User: The target is an integron gene cassette protein from Gammaproteobacteria.

Target sequence: MNNLCTYIAATKGAVNAVSVESTQSFDKSYKDQDIVVSCIESVFQFSNGVVIKYLSESDLTDVNEQTCPECWISYEVISESSDSNISPKRKTFINQCQEDFWLKVNSNLVNG

Starting minibinder: PPRRVLWEDEEDGVAVYEEDGRYYVRVREEVFEVEEELARALAELANNRGRYGLTDEFLEDVFEDAKEGIESGQSREYAEALLAVLAQ

This is the structural model for those sequences.
């Protein structure tokens, strides 16, 4: 069972068993009434044939007042080889602090 | 002797508690006997969640991850991984 955290770490520059071969990013930002919603979608293709879709969405109203401003983050495995067997197939966070925490814990589990 | 709740969230249906010197994690209707190390790690995280910017909903996800570790025979490894982060 291969942990999704290994792939997420690779998208952030970590050197591990898998590497990002290409990234396609799309700006899908939009307005919801008077609020601009920042929305970035990235599609990561990995050296072993895995494809992961990343989505990040946040309101650009007043981020200066919060340590962990709300930011909807998701990673989803949209294509994988028969050998990858990634778990979980999808993970979401509602701020960067949650992603950082989850990534640290799961990296320790995988590397410990 | 009565149950000693180390932490619980009634709305999200998760808890960690001690009873008769044994430690338990509840996720919804499922109860798992766990090592003291895991129970204390979950309780410490829950009681200090503001330091990490974590929400009650995220703690539910952590308890679900712990359940997966228990069911796959990795509860000790998960506890150690969690404690390493909490020590930072």
């Amino acid at each position: 069972m291969n942990n999704l955290c290994t792939y997420i770490a690779a998208t952030k520059g970590a050197v591990n068993a898998v590497s990002v071969e290409s990234t396609q990013s799309f700006d899908k930002s939009y307005k919801d009434q008077d609020i601009v919603v920042s929305c970035i979608e990235s599609v990561f293709q990995f050296s072993n044939g895995v494809v992961i879709k990343y989505l990040s969405e946040s309101d650009l109203t007043d981020v200066n007042e919060q340590t962990c401003p709300e930011c909807w983050i998701s990673y989803e495995v949209i294509s994988e080889s028969s050998d990858s067997n990634i778990s979980p197939k999808r993970k979401t966070f509602i701020n960067q602090c949650q992603e950082d925490f989850w990534l640290k814990v799961n990296s320790n589990l995988v590397n410990g | 002797p009565p149950r000693r709740v180390l932490w619980e969230d009634e709305e999200d249906g998760v808890a960690v508690y001690e009873e008769d010197g044994r430690y338990y994690v509840r996720v919804r209707e499922e109860v798992f006997e766990v090592e003291e190390e895991l129970a204390r790690a979950l309780a410490e995280l829950a009681n200090n969640r503001g330091r990490y910017g974590l929400t009650d909903e995220f703690l539910e996800d952590v308890f679900e991850d712990a359940k997966e570790g228990i069911e796959s025979g990795q509860s000790r490894e998960y506890a150690e991984a969690l404690l390493a982060v909490l020590a930072q």

Advisor: Every structure and effect on binding here is computed from a predicted interface, not measured.

User: Does replacing the binder's T with L at position 55, A with R at 81 and L with D at 86 reduce affinity?

Advisor: Yes, predicted affinity falls sharply. T55 hydrogen-bonds to target Q98, A81 nestles against target V105, N108 and L109, and L86 grazes target F101. The variant has no reliable placement; a lost hydrogen bond, crowding at 81 or the charge at 86 could each contribute.

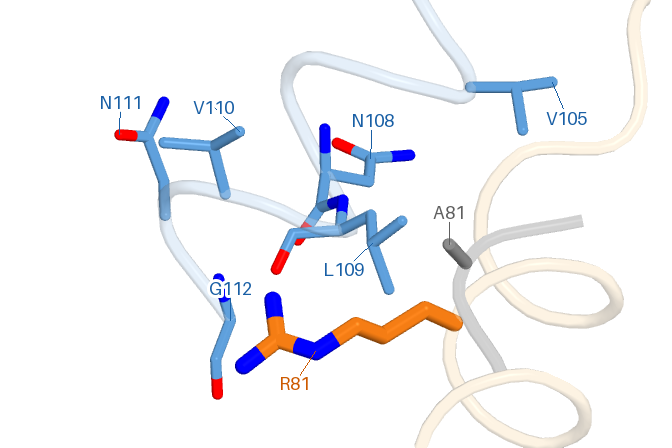
A to R at 81 near target V105, N108 and L109, overlaid on the earlier pose, with old side chains gray, new ones orange and target residues blue. The close-ups each come from a single predicted structure, whose polar contacts are dashed; some don't hold up in repeat predictions, and the text doesn't count them.

User: Gain, loss or no change from D to N at 61, E to D at 77 and A to L at 81?

Advisor: A large predicted loss, with no dependable pose. D61 and E77 only brush target K91 and L109, so suspicion falls on leucine crowding the close approach of A81.

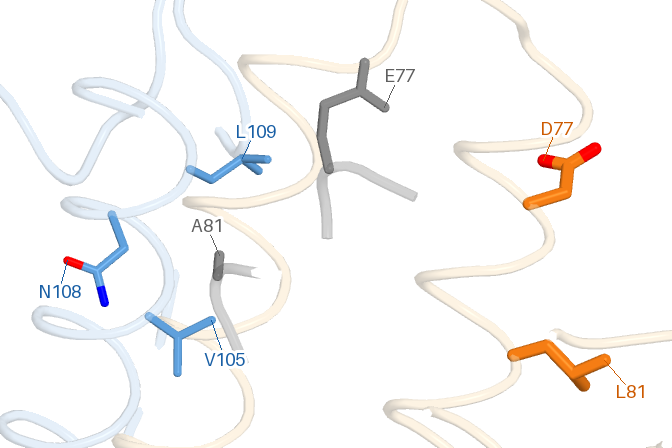
A to L at 81 and E to D at 77, overlaid near target V105, N108 and L109.

User: Label Y to A at 52, Y to V at 78 and Q to Y at 88 as gain, loss or neutral.

Advisor: Loss, and a large one in the prediction. Y52 covers target F101, Y78 meets target V105 and Q88 skims target K104. The new placement is uncertain, perhaps because removing both rings sacrifices hydrophobic contact.

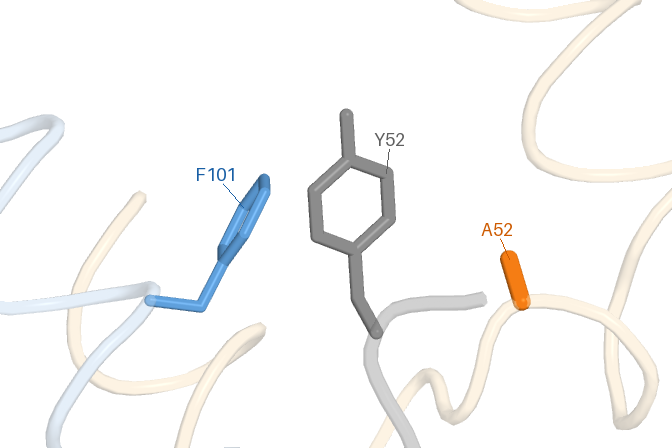
Y to A at 52, overlaid beside target F101.

User: True or false: T to D at 55, E to I at 60 and V to A at 85 together weaken binding.

Advisor: False; predicted binding is roughly equal. D55 keeps threonine's contact with target I94 and hydrogen bond to Q98. A85 still reaches target F101, K104 and V105, and position 60 makes no lasting contact either way. The starting sequence remains the working design.

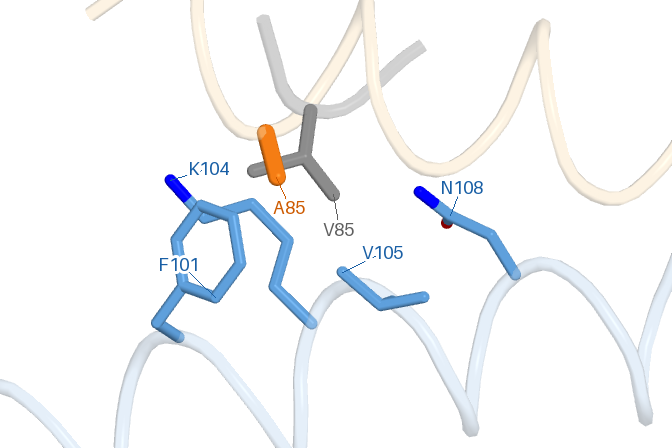
V to A at 85 among target F101, K104, V105 and N108.

User: Would dropping the variant with L to I at 54, F to L at 58 and D to N at 65 mean missing a better binder?

Advisor: No, modelled binding declines steeply. Position 54 loses target Q98, and L58 misses target F93 and W102, which the larger ring reaches. Position 65 trades its hydrogen bond to target W102 for one to K91. The binder's G53, T55 and A81 also lose hydrogen bonds, though Y78 picks up target L109.

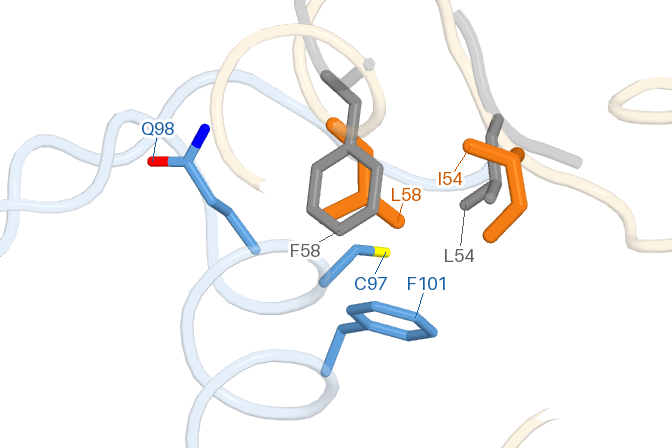
F to L at 58 and L to I at 54 near target C97, Q98 and F101, with the old binder overlaid.

User: What do D to E at 65, L to S at 83 and A to K at 84 do to affinity?

Advisor: They raise predicted affinity, and this becomes the working design. E65 keeps the hydrogen bond to target W102 and adds a salt bridge to K91, plausibly through its longer reach. K84 lies against target N108, which alanine only grazes. Position 83 stays out of contact.

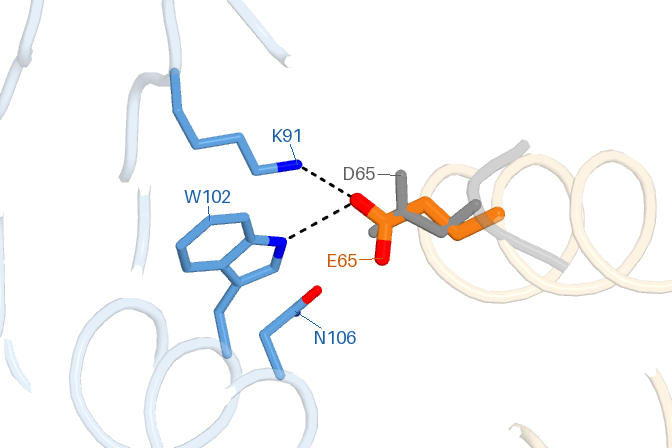
D to E at 65 with target K91, W102 and N106.

User: Do F to H at 58, K to H at 84 and V to D at 85 reduce affinity?

Advisor: Yes, greatly, by prediction, and no trustworthy pose emerges. K84's contact with target N108 is at stake, but the likelier problem is polarity where F58 and V85 cover target F101.

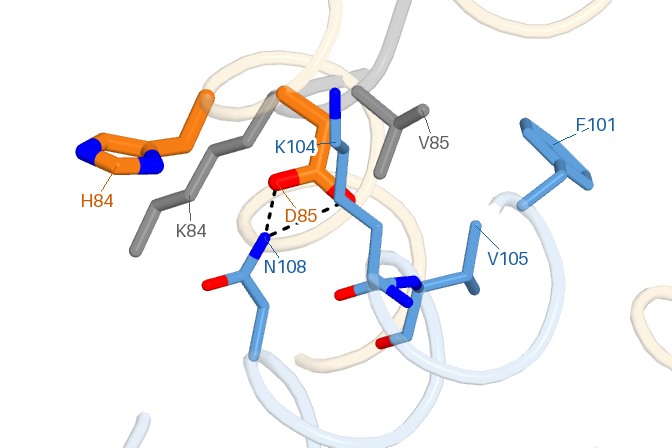
V to D at 85 and K to H at 84 near target F101, K104, V105 and N108.

User: Gain, loss or no change from Y to F at 52, F to Y at 58 and A to L at 81?

Advisor: A large computed loss, without a credible placement. Positions 52 and 58, both bordering target F101, stay aromatic, so leucine's bulk near target N108 is again a suspect.

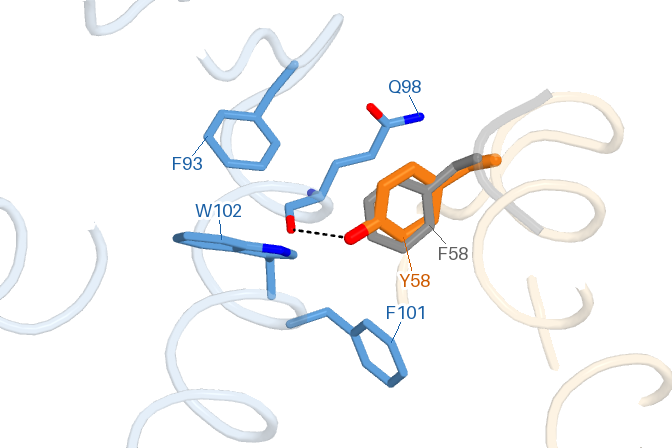
F to Y at 58 with target F93, Q98, F101 and W102.

User: How would you label E to W at 77, A to F at 81 and V to Q at 85?

Advisor: A heavy predicted loss, with the pose unresolved. All three grow along the target helix bearing F101, V105 and L109, probably exceeding the room that A81 and V85 occupy.

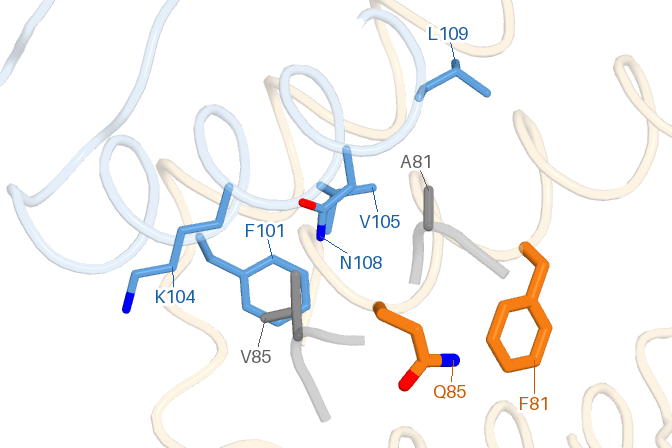
A to F at 81 and V to Q at 85, overlaid near target F101, V105 and L109.

User: True or false: L to V at 45, F to Y at 58 and Y to L at 78 loosen binding.

Advisor: False; modelled binding is about equal, so the working design stays. V45 retains target F101, and Y58 keeps target F93, Q98 and F101 but loses W102. Position 78 moves from target V105 to L109. The binder's L82 switches from F101 to V105, which A81 leaves. Tyrosine at 58 thus seems tolerable.

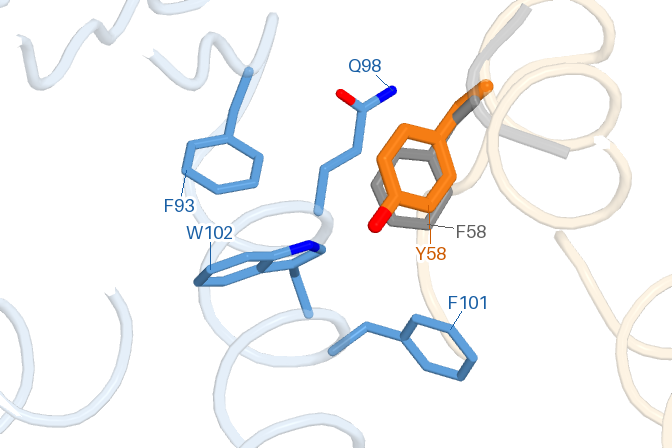
F to Y at 58 beside target F93, Q98, F101 and W102.

User: I'm tempted to drop D to K at 61, E to D at 65 and Q to N at 88. Would I miss a better binder?

Advisor: No, expected binding declines. The shorter D65 loses the salt bridge to target K91 and hydrogen bond to W102. K61 brushes target T92 instead of K91, possibly through charge repulsion. N88 no longer reaches target K104, and the binder's F58 loses W102.

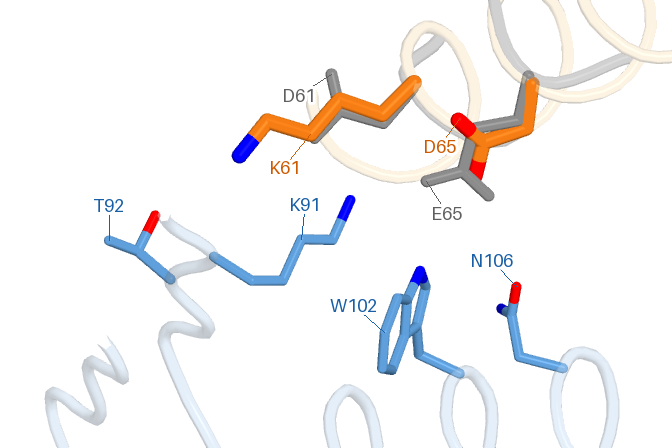
E to D at 65 and D to K at 61 near target K91, T92 and W102.

User: What happens to affinity with L to K at 45, Y to N at 52 and K to R at 84?

Advisor: Predicted affinity plunges, and the placement is unreliable. Arginine resembles the lysine beside target N108, so replacing L45 and Y52 with polar residues around target F101 seems the likelier cause.

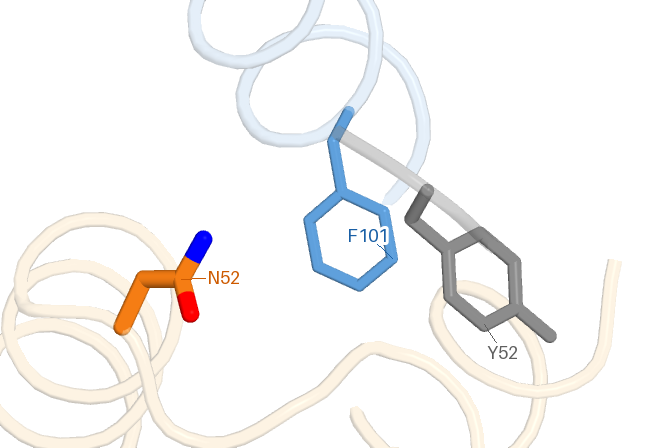
Y to N at 52, overlaid next to target F101.

User: Do V to I at 62 and V to A at 85 reduce affinity?

Advisor: No, they raise it in the prediction, and both enter the working design. A85 keeps target F101, K104 and V105, while the binder's Q88 now settles against K104. Position 62 has no persistent contact before or after. A85 also appears in an earlier neutral variant, so it cannot take sole credit.

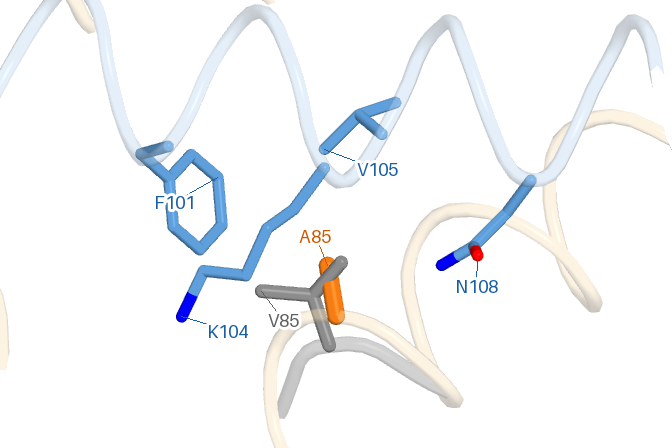
V to A at 85 facing target F101, K104, V105 and N108.

User: Gain, loss or no change from Y to R at 52, Y to A at 78 and L to A at 86?

Advisor: A large modelled loss. The alanines give up target V105 and F101, respectively, and the binder shifts. R52 meets target C68, C97 and N95, where tyrosine just skims C97 and F101. Other new contacts apparently cannot offset losing the binder's G53 and T55 hydrogen bonds and a salt bridge from D61 to target K91.

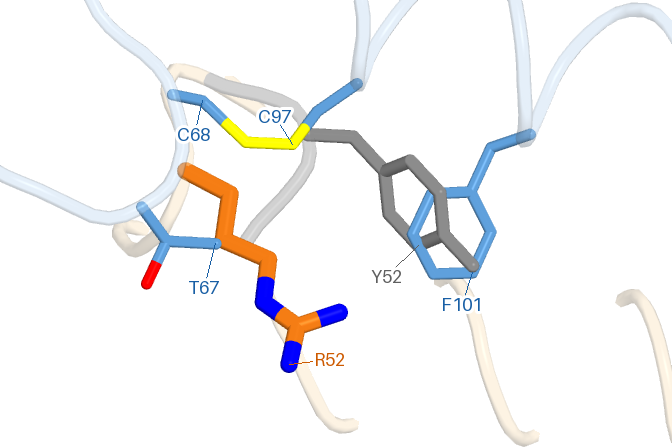
Y to R at 52 near target C68, C97 and F101, with the old binder overlaid.

User: Label P to S at 1 with T to S at 55.

Advisor: Neutral, as predicted, so neither is kept. S55 preserves the hydrogen bond to target Q98 but loses I94, suggesting threonine's methyl is dispensable. Position 1 stays off the interface.

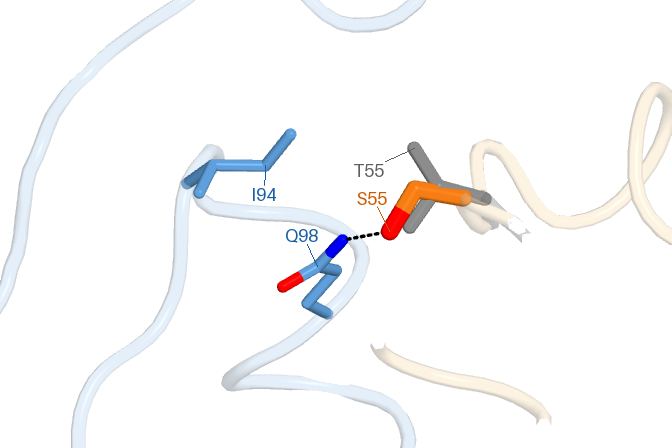
T to S at 55 with target I94 and Q98.

User: True or false: D to Y at 12, F to Y at 32 and L to A at 54 weaken binding.

Advisor: False; predicted binding is tighter, and all three join the working design. A54 gives up leucine's packing against target Q98 and F101, but the neighbouring G53 backbone gains a hydrogen bond to Q98, perhaps because the loop can approach more closely. Positions 12 and 32 make no steady target contact, so contacts cannot explain any part they play.

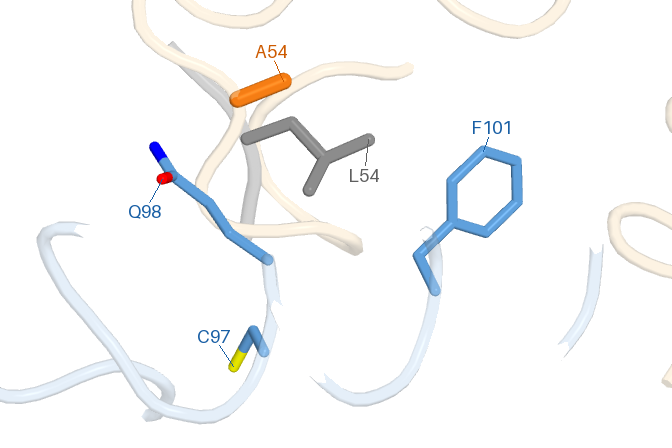
L to A at 54 near target C97, Q98 and F101.

User: Would skipping D to A at 61, L to I at 82 and K to Y at 84 cost me a better binder?

Advisor: No, computed binding drops substantially. A61 cannot form the salt bridge to target K91, position 82 moves from target F101 to V105, and Y84 largely loses target N108. The binder's F58 also loses F93 and W102, and A81 its hydrogen bond to N108.

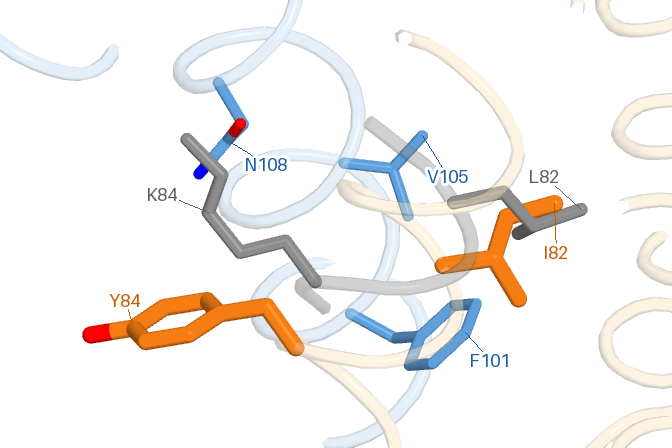
L to I at 82 and K to Y at 84 near target F101, V105 and N108.

User: What do L to N at 45, Y to H at 52 and F to L at 58 do to affinity?

Advisor: They greatly reduce predicted affinity. N45 scarcely reaches target F101, H52 leaves it, and L58 again misses target F93 and W102. The binder's G53 loses its hydrogen bonds to target N95 and Q98. Thinner hydrophobic cover probably loosens this patch.

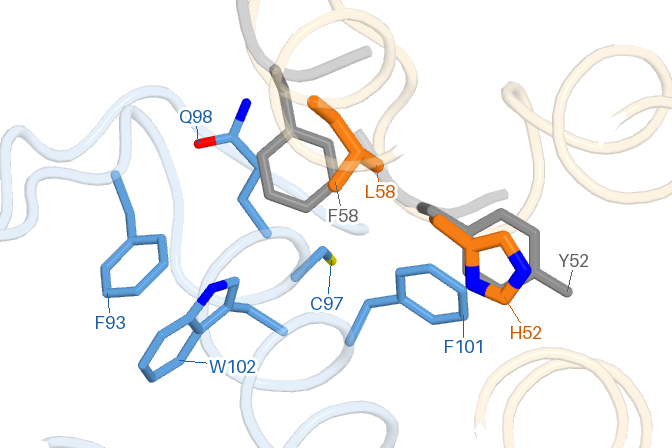
F to L at 58 and Y to H at 52 near target F93, C97, F101 and W102.

User: Which design comes out best, and what does this target want?

Advisor: The working design, carrying Y12, Y32, A54, I62, E65, S83, K84 and A85, is predicted to bind far better than the start.

Final sequence: PPRRVLWEDEEYGVAVYEEDGRYYVRVREEVYEVEEELARALAELANNRGRYGATDEFLEDIFEEAKEGIESGQSREYAEALSKALAQ

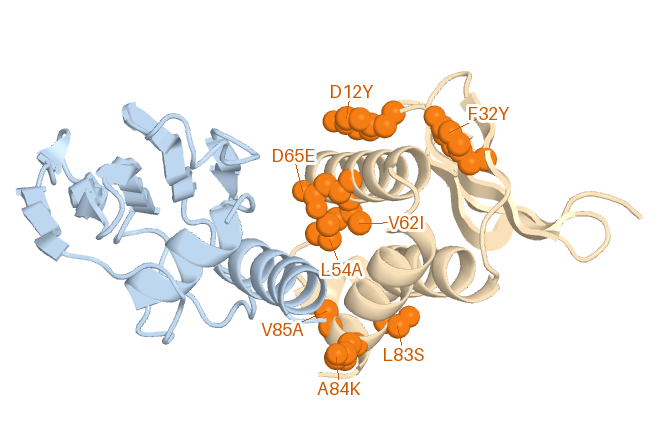
The final complex, with the target pale blue, the binder pale orange and changed side chains as orange spheres.

Replacements come in groups, so individual preferences are inferences. The predictions favor surrounding target F101 with hydrophobic binder residues at 45, 52, 82 and 86, keeping tyrosine at 52, and placing an aromatic ring at 58, where phenylalanine also reaches target F93 and W102.

Around that core, they favor acidic D61 and E65 for target K91, a hydrogen-bonding side chain at 55 for target Q98, and small A54 beside the G53 backbone that bonds to target N95 and Q98. Along the target helix, they favor a sizeable hydrophobic residue at 78, alanine at 81, a small nonpolar residue at 85 and lysine at 84 against target N108. They disfavor bulk at 81, polar replacements around F101, leucine at 58 and losing the acidic reach to K91.